Scientist: The target is a bacterial cyclophilin-like fold protein: MPDTVRLSIDYQTFEIALYDNATTRAMCAALPQTIAMTRWGGEYYGSFSTRIAVDSDRRSDFQPGEVALWPAGNAFCIFFGPTPVSTGETPRMASPGVAIGKIAGDIEALHEMDDDIVATLSK

The starting minibinder is: MRWRLRAYDGDRVVYILIVLEDGLFYVYLETDDSVEELDIVKKTYADAAHAAYYYLIKEGFEADGEFEEEN

Co-folded model of the target and the binder:
């Protein structure tokens, strides 16, 4: 399993530093993935094309720049700000999910992207 | 094809349903004696499930587990 994966949206490229769990290992085995994503406040989400194994370690609260699996939708999630269900200023997922990793570096470009985007995850 | 999630409104049990019909996903609220369409129609299961969880949170229901597929 690599230490990082690449996230490409339009002409922008981000590097994701991966956590090590069953979900990240399963995701890496299924790359590359092209994912149509929808914005929900400070989050983009969109389903993986294949089912990704769900790690047992789940949480609902995330930090800006974190990415995650939302099991209910088999969805890749990118957090960059509070969502409509956040109780404060940090991102909150609609139901508990598995942390995948964190984007290294500046994420400000995510705030300026369209409501619907297409993301590519690759090794 | 349909999926069902149990939720609680205090002591009361309700269910939220996702129903795939003609390529679209419809969301319903099921109570003891009725099924109400929530005017939520989505093109993907994930969007429907997301809208369903948001509805539960916004209305103060507590979800019990995850959606289960029904045959």
């Amino acid at each position: 399993m690599p230490d990082t994966v690449r996230l490409s949206i339009d002409y922008q490229t981000f590097e994701i530093a991966l956590y090590d769990n069953a979900t990240t290992r399963a995701m890496c085995a299924a790359l590359p993935q092209t994912i149509a994503m929808t914005r929900w406040g400070g989050e983009y989400y969109g389903s993986f094309s294949t089912r990704i194994a769900v790690d047992s370690d789940r949480r609902s609260d995330f930090q800006p720049g974190e990415v995650a699996l939302w099991p209910a939708g088999n969805a890749f999630c990118i957090f960059f700000g509070p969502t409509p269900v956040s109780t404060g200023e940090t991102p909150r997922m609609a139901s508990p999910g598995v942390a995948i990793g964190k984007i290294a570096g500046d994420i400000e470009a995510l705030h300026e992207m369209d409501d619907d985007i297409v993301a590519t995850l690759s090794k | 094809m349909r999926w069902r999630l149990r939720a609680y409104d205090g002591d009361r049990v309700v269910y939220i349903l996702i129903v795939l019909e003609d390529g679209l996903f419809y969301v319903y609220l099921e109570t003891d004696d009725s099924v109400e369409e929530l005017d939520i129609v989505k093109k993907t299961y994930a969007d429907a499930a997301h809208a369903a969880y948001y509805y539960l949170i916004k209305e103060g229901f507590e979800a019990d587990g995850e959606f289960e597929e029904e045959n």

Colleague: Every structure and effect on binding here is a computed prediction, not a measurement.

Scientist: The first trial changes binder His50 to Phe and Ile57 to Val. His50 rests on target Trp40, Tyr45 and Trp70, and Ile57 on Val85. Would this variant beat the starting design?

Colleague: Probably not; they'd be about even. Phe50 keeps those aromatic partners and adds target Ala94, while Val57 only grazes Pro84 and Val85. Neighboring contacts shift both ways, perhaps cancelling out. The start remains the running best.

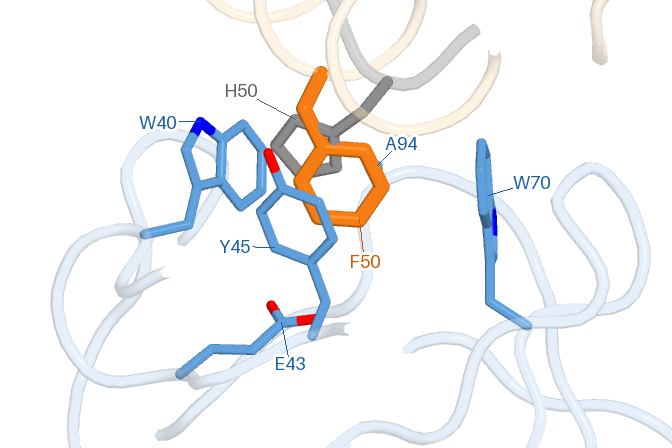
His50 to Phe near target Trp40, Tyr45 and Trp70, with the old side chain gray, the new one orange and target residues blue. Throughout, dashed lines are the polar contacts of just the one model drawn; some don't hold up in repeat predictions, and the text doesn't count them.

Scientist: Next are binder Asp32 to Glu, in a loop with no steady target contact, and Ala46 to Leu, where the helix touches target Gly73. Is binding lost?

Colleague: No, a gain is predicted, and both mutations carry forward. Leu46 spreads over target Tyr45, Gly46, Ser47, Trp70 and Gly73, and binder Ile57 picks up Ala94. Glu32 makes no steady contact, so leucine filling spare room is the likelier cause, though it isn't isolated.

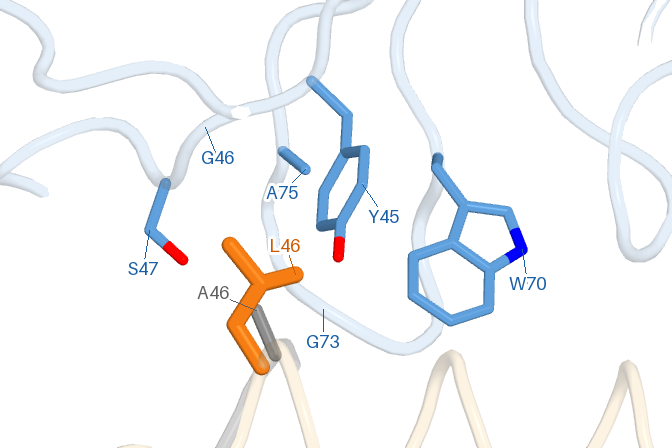
Ala46 to Leu beside target Tyr45, Gly46, Ser47, Trp70 and Gly73.

Scientist: Binder Leu46 now covers that patch, while Ala49 only brushes target Trp70. Does binding survive Leu46 to Val with Ala49 to Met?

Colleague: No, it weakens in the prediction. Met49 reaches target Ala72 and Gly73, but Val46 loses Gly46 and Ser47. Valine may be too short, or methionine too bulky.

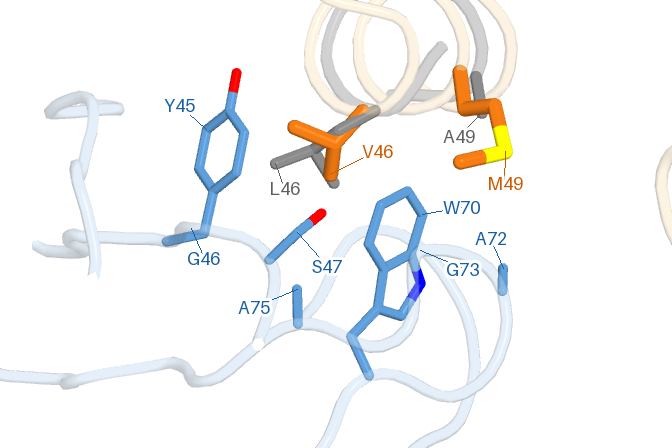
Leu46 to Val and Ala49 to Met near target Trp70, Ala72 and Gly73.

Scientist: Take binder Leu46 to Pro with Tyr54 to Thr, where the tyrosine lies against target Trp40, Pro84 and Val85. Should that keep, gain or lose binding?

Colleague: It's likely to lose binding. Pro46 retains only target Gly73, and Thr54 hardly reaches Trp40 and Val85. Both give up packing, and proline may also disturb the helix.

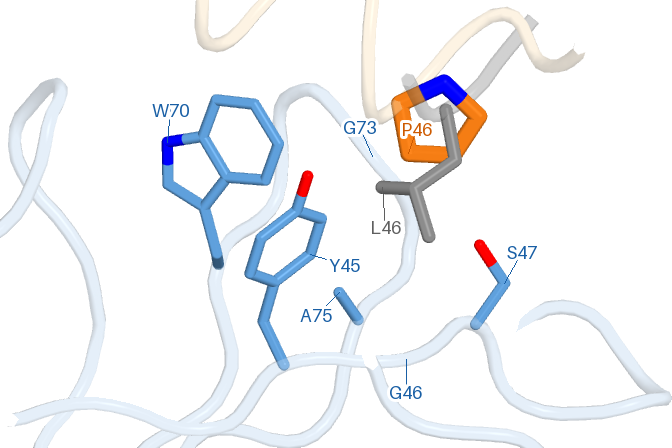
Leu46 to Pro beside target Tyr45, Trp70 and Gly73.

Scientist: Binder Asp47 hydrogen-bonds to target Tyr45. Would Asp47 to Asn beat the running best?

Colleague: Probably not; they come out level. Asparagine keeps the hydrogen bond, suggesting that the negative charge is dispensable. The running best keeps Asp47.

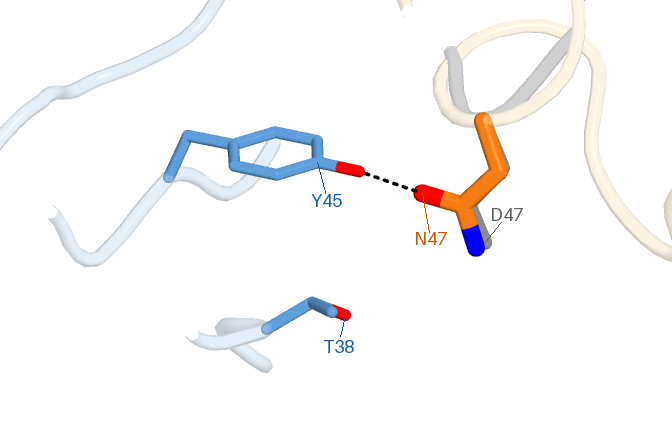
Asp47 to Asn near target Thr38 and Tyr45.

Scientist: Is binding lost with binder Ala49 to Thr and Tyr53 to Phe? Ala49 skims target Trp70, and Tyr53 sits on Trp70, Ala72 and Ser95.

Colleague: No, it's predicted to hold, without improving. Thr49 settles against target Trp70 and Ala72, though binder Glu66 loses its salt bridge to target Arg58. Phe53 keeps the tyrosine's partners, so the ring probably matters more than the hydroxyl.

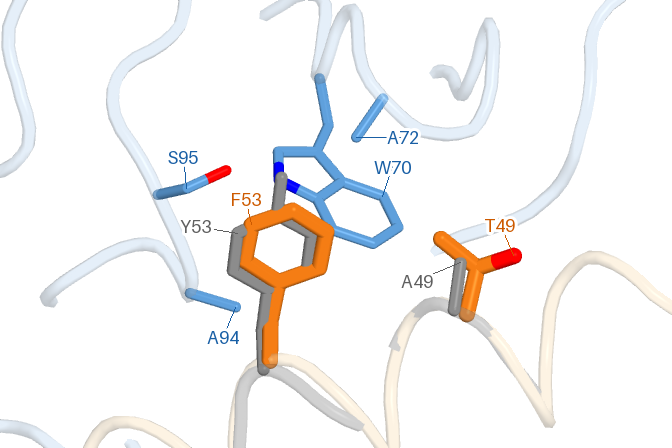
Tyr53 to Phe and Ala49 to Thr near target Trp70, Ala72 and Ser95.

Scientist: The binder's own Tyr45 grazes target Ala72, and His50 lies against the target's aromatic cluster. Does binding survive Tyr45 to Arg with His50 to Gln?

Colleague: No, it's expected to weaken. Arg45 still grazes target Ala72, and Gln50 still meets Trp40, Tyr45 and Trp70, so the contacts don't explain the drop.

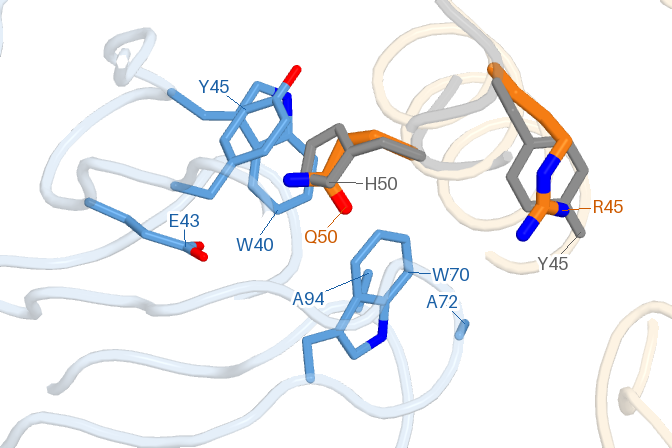
His50 to Gln and binder Tyr45 to Arg near target Trp40, Tyr45, Trp70 and Ala72.

Scientist: What is expected of binder Leu46 to Ile with Tyr54 to Phe? The leucine covers the patch around target Gly46, and the tyrosine touches Trp40, Pro84 and Val85.

Colleague: A likely loss of binding, although both keep their partners. Isoleucine's branching or the missing hydroxyl could matter, but this trial can't separate them.

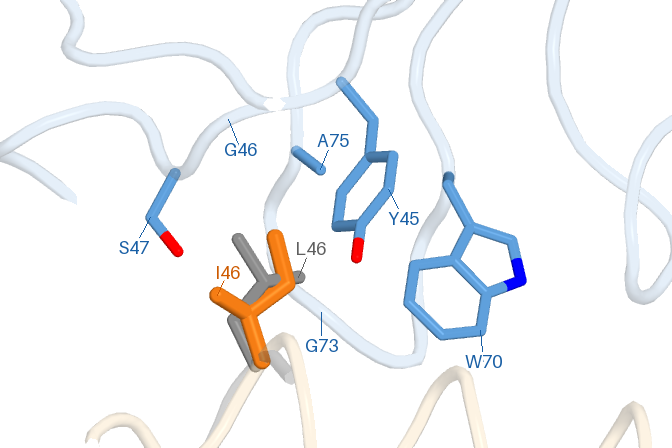
Leu46 to Ile beside target Tyr45, Gly46, Ser47 and Trp70.

Scientist: Binder Glu66, in a loop, forms a salt bridge with target Arg58. Would Glu66 to Tyr outdo the running best?

Colleague: Probably not; it would fall short. Tyr66 hydrogen-bonds to target Arg58 and lies against Pro71 and Ala72, but that apparently doesn't make up for losing the charged side chain.

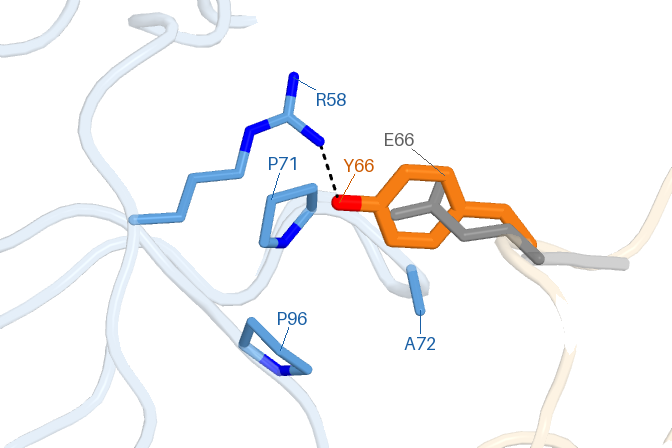
Glu66 to Tyr near target Arg58, Pro71 and Ala72.

Scientist: Is binding lost with binder Tyr54 to Phe and Ile57 to Arg? Tyr54 touches target Trp40, Pro84 and Val85, and Ile57 touches Val85 and Ala94.

Colleague: Yes, predicted binding declines steeply. Phe54 keeps its partners. Arg57 retains target Val85 and hydrogen-bonds to the Ala94 backbone, but comes close to Arg92. Repulsion between the positive charges is a plausible cause, though Phe54 may contribute.

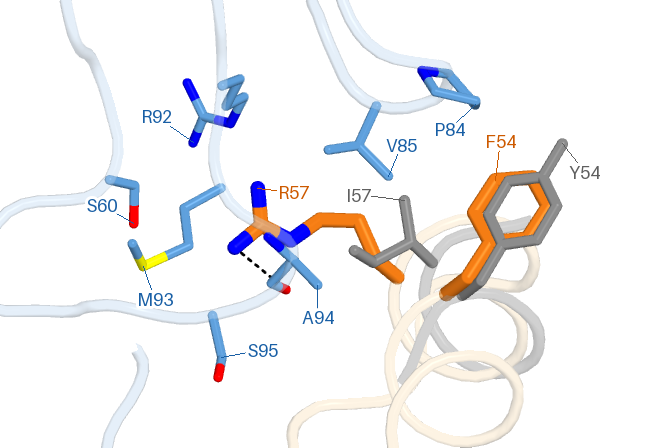
Ile57 to Arg and Tyr54 to Phe near target Pro84, Val85, Arg92 and Ala94.

Scientist: Does binding survive binder Ala49 to Val alone, given alanine's faint contact with target Trp70?

Colleague: Yes, and it's predicted to improve, so Val49 joins the running best. It nestles against target Trp70 and Ala72, and binder Glu66 also meets Ala72. A compact hydrophobic side chain seems to fill a small gap.

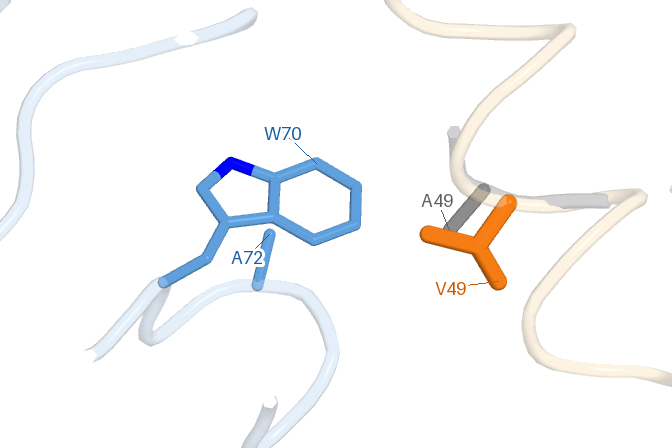
Ala49 to Val beside target Trp70 and Ala72.

Scientist: Consider binder Leu46 to Ile with Asp47 to Glu. Leu46 has its broad patch, and Asp47 its hydrogen bond to target Tyr45. Keep, gain or lose?

Colleague: It's likely to keep binding, so nothing is adopted. Ile46 loses target Gly46 and Ser47, and Glu47 merely brushes Thr38 and Tyr45. The contacts don't explain this tolerance, but it casts some suspicion on Phe54 in isoleucine's earlier pairing.

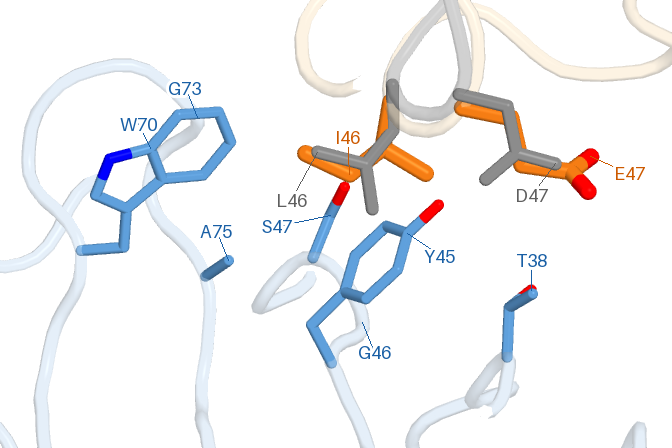
Leu46 to Ile and Asp47 to Glu near target Thr38, Tyr45 and Trp70.

Scientist: Would binder Asp47 to Asn with Ile57 to Val beat the running best? Asp47 bonds to target Tyr45, and Ile57 rests on Val85 and Ala94.

Colleague: Most likely, yes, and both carry forward. Asn47 keeps the hydrogen bond, while Val57 touches just target Val85. The contacts offer no clear reason, and each mutation appeared earlier in a level trial, so neither gets sole credit.

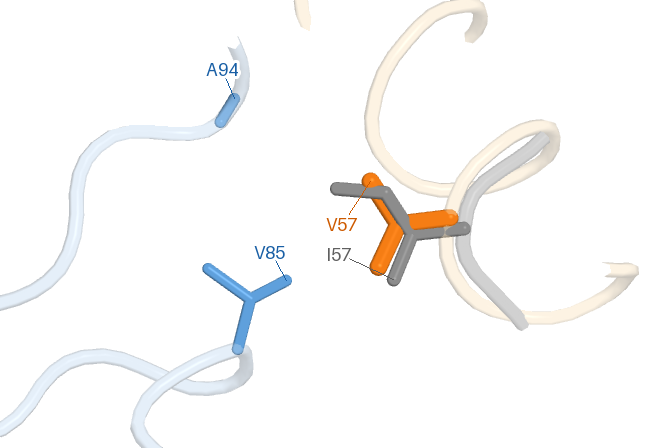
Ile57 to Val near target Val85 and Ala94.

Scientist: Is binding lost with binder Leu46 to Lys and Tyr53 to Ala? Both old residues lean on target Trp70, with Leu46 also covering the Gly46 patch and Tyr53 touching Ala72 and Ser95.

Colleague: Yes, predicted binding falls sharply, and the binder can't be placed reliably. Putting a charge in the leucine's site and removing an aromatic ring could each undermine the packing.

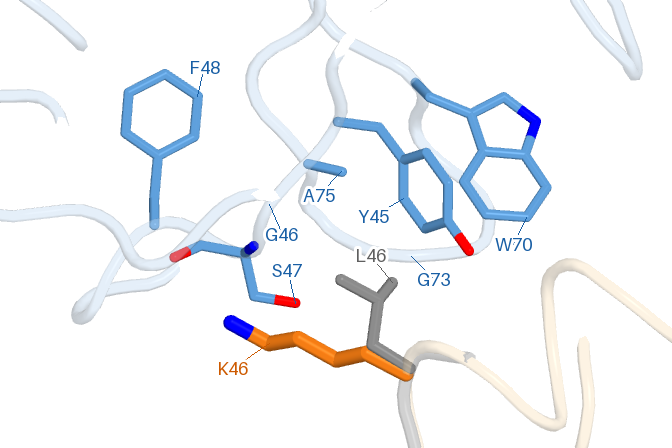
Leu46 to Lys, overlaid on the earlier design's pose, near target Tyr45, Phe48 and Trp70.

Scientist: Does binding survive binder Leu46 to Ile with Asn47 to His? Both currently contact target Tyr45, the leucine by packing and the asparagine by a hydrogen bond.

Colleague: Yes, it's modelled as about unchanged, so the running best stands. Ile46 again loses target Gly46 and Ser47. His47 lies against Tyr45 and hydrogen-bonds to Thr38, and binder Glu66 gains a salt bridge to Arg58, which may compensate.

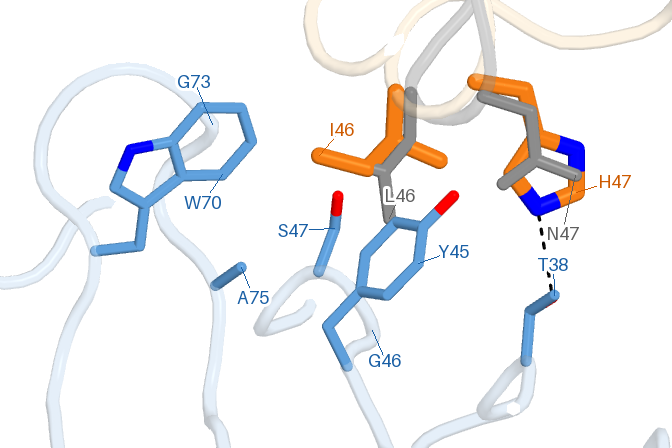
Leu46 to Ile and Asn47 to His near target Thr38, Tyr45 and Trp70.

Scientist: What about binder Asn47 to His with His50 to Gln, replacing the bond to target Tyr45 and the ring against Trp40, Tyr45 and Trp70?

Colleague: That's likely to keep binding, with no gain to carry forward. His47 again bonds to target Thr38, and Gln50 holds the aromatic partners. Glutamine seems tolerable here, hinting that binder Arg45 contributed to the earlier loss.

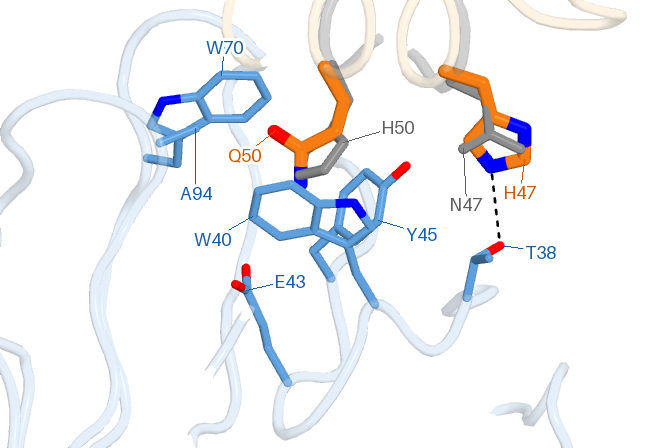
His50 to Gln and Asn47 to His near target Thr38, Trp40, Tyr45 and Trp70.

Scientist: Binder Leu46 fits against target Tyr45, Gly46, Ser47, Trp70 and Gly73. Would Leu46 to Phe alone beat the running best?

Colleague: Probably not; it would fall far short, with no dependable binding pose. The rigid ring is presumably too large for the space.

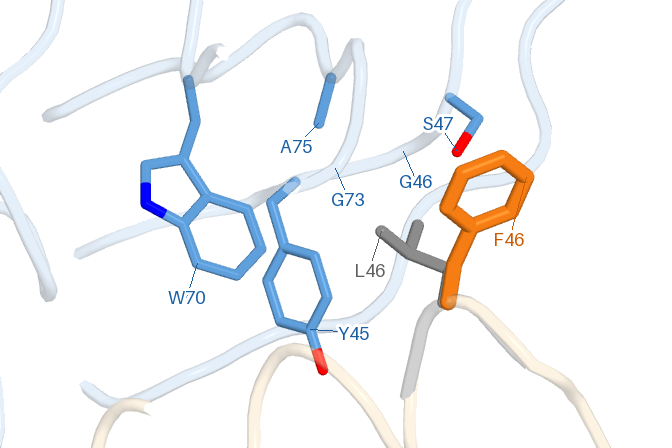
Leu46 to Phe, overlaid on the earlier design's pose, near target Gly46, Trp70 and Gly73.

Scientist: Which design is best overall?

Colleague: The one with Asp32 to Glu, Ala46 to Leu, Asp47 to Asn, Ala49 to Val and Ile57 to Val. It's predicted to bind far better than the start, with a confidently modelled interface: MRWRLRAYDGDRVVYILIVLEDGLFYVYLETEDSVEELDIVKKTYLNAVHAAYYYLVKEGFEADGEFEEEN

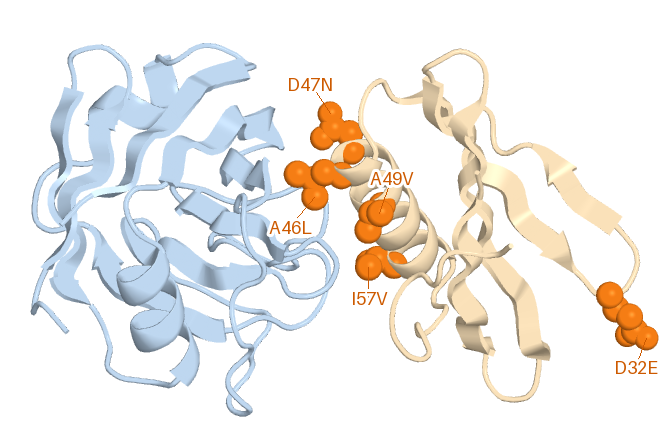
The final complex, with the target pale blue, the binder pale orange and side chains that differ from the start as orange spheres.

Scientist: So what does this target want from a binder?

Colleague: The predictions favor one helix packed against target Trp40, Tyr45 and Trp70. Binder position 46 does best with leucine, though isoleucine is sometimes tolerated, and position 49 with a compact valine. Position 47 accepts several polar side chains. At 50, histidine serves, with phenylalanine or glutamine tolerated in some combinations. An aromatic ring suits 53, tyrosine is safest at 54, and 57 favors valine or isoleucine against target Val85.

They argue against phenylalanine at binder position 46 and tyrosine in place of Glu66. Less certainly, since these came in pairs, they discourage proline, valine or lysine at 46, small residues at 53 or 54, and a positive charge at 57 near target Arg92.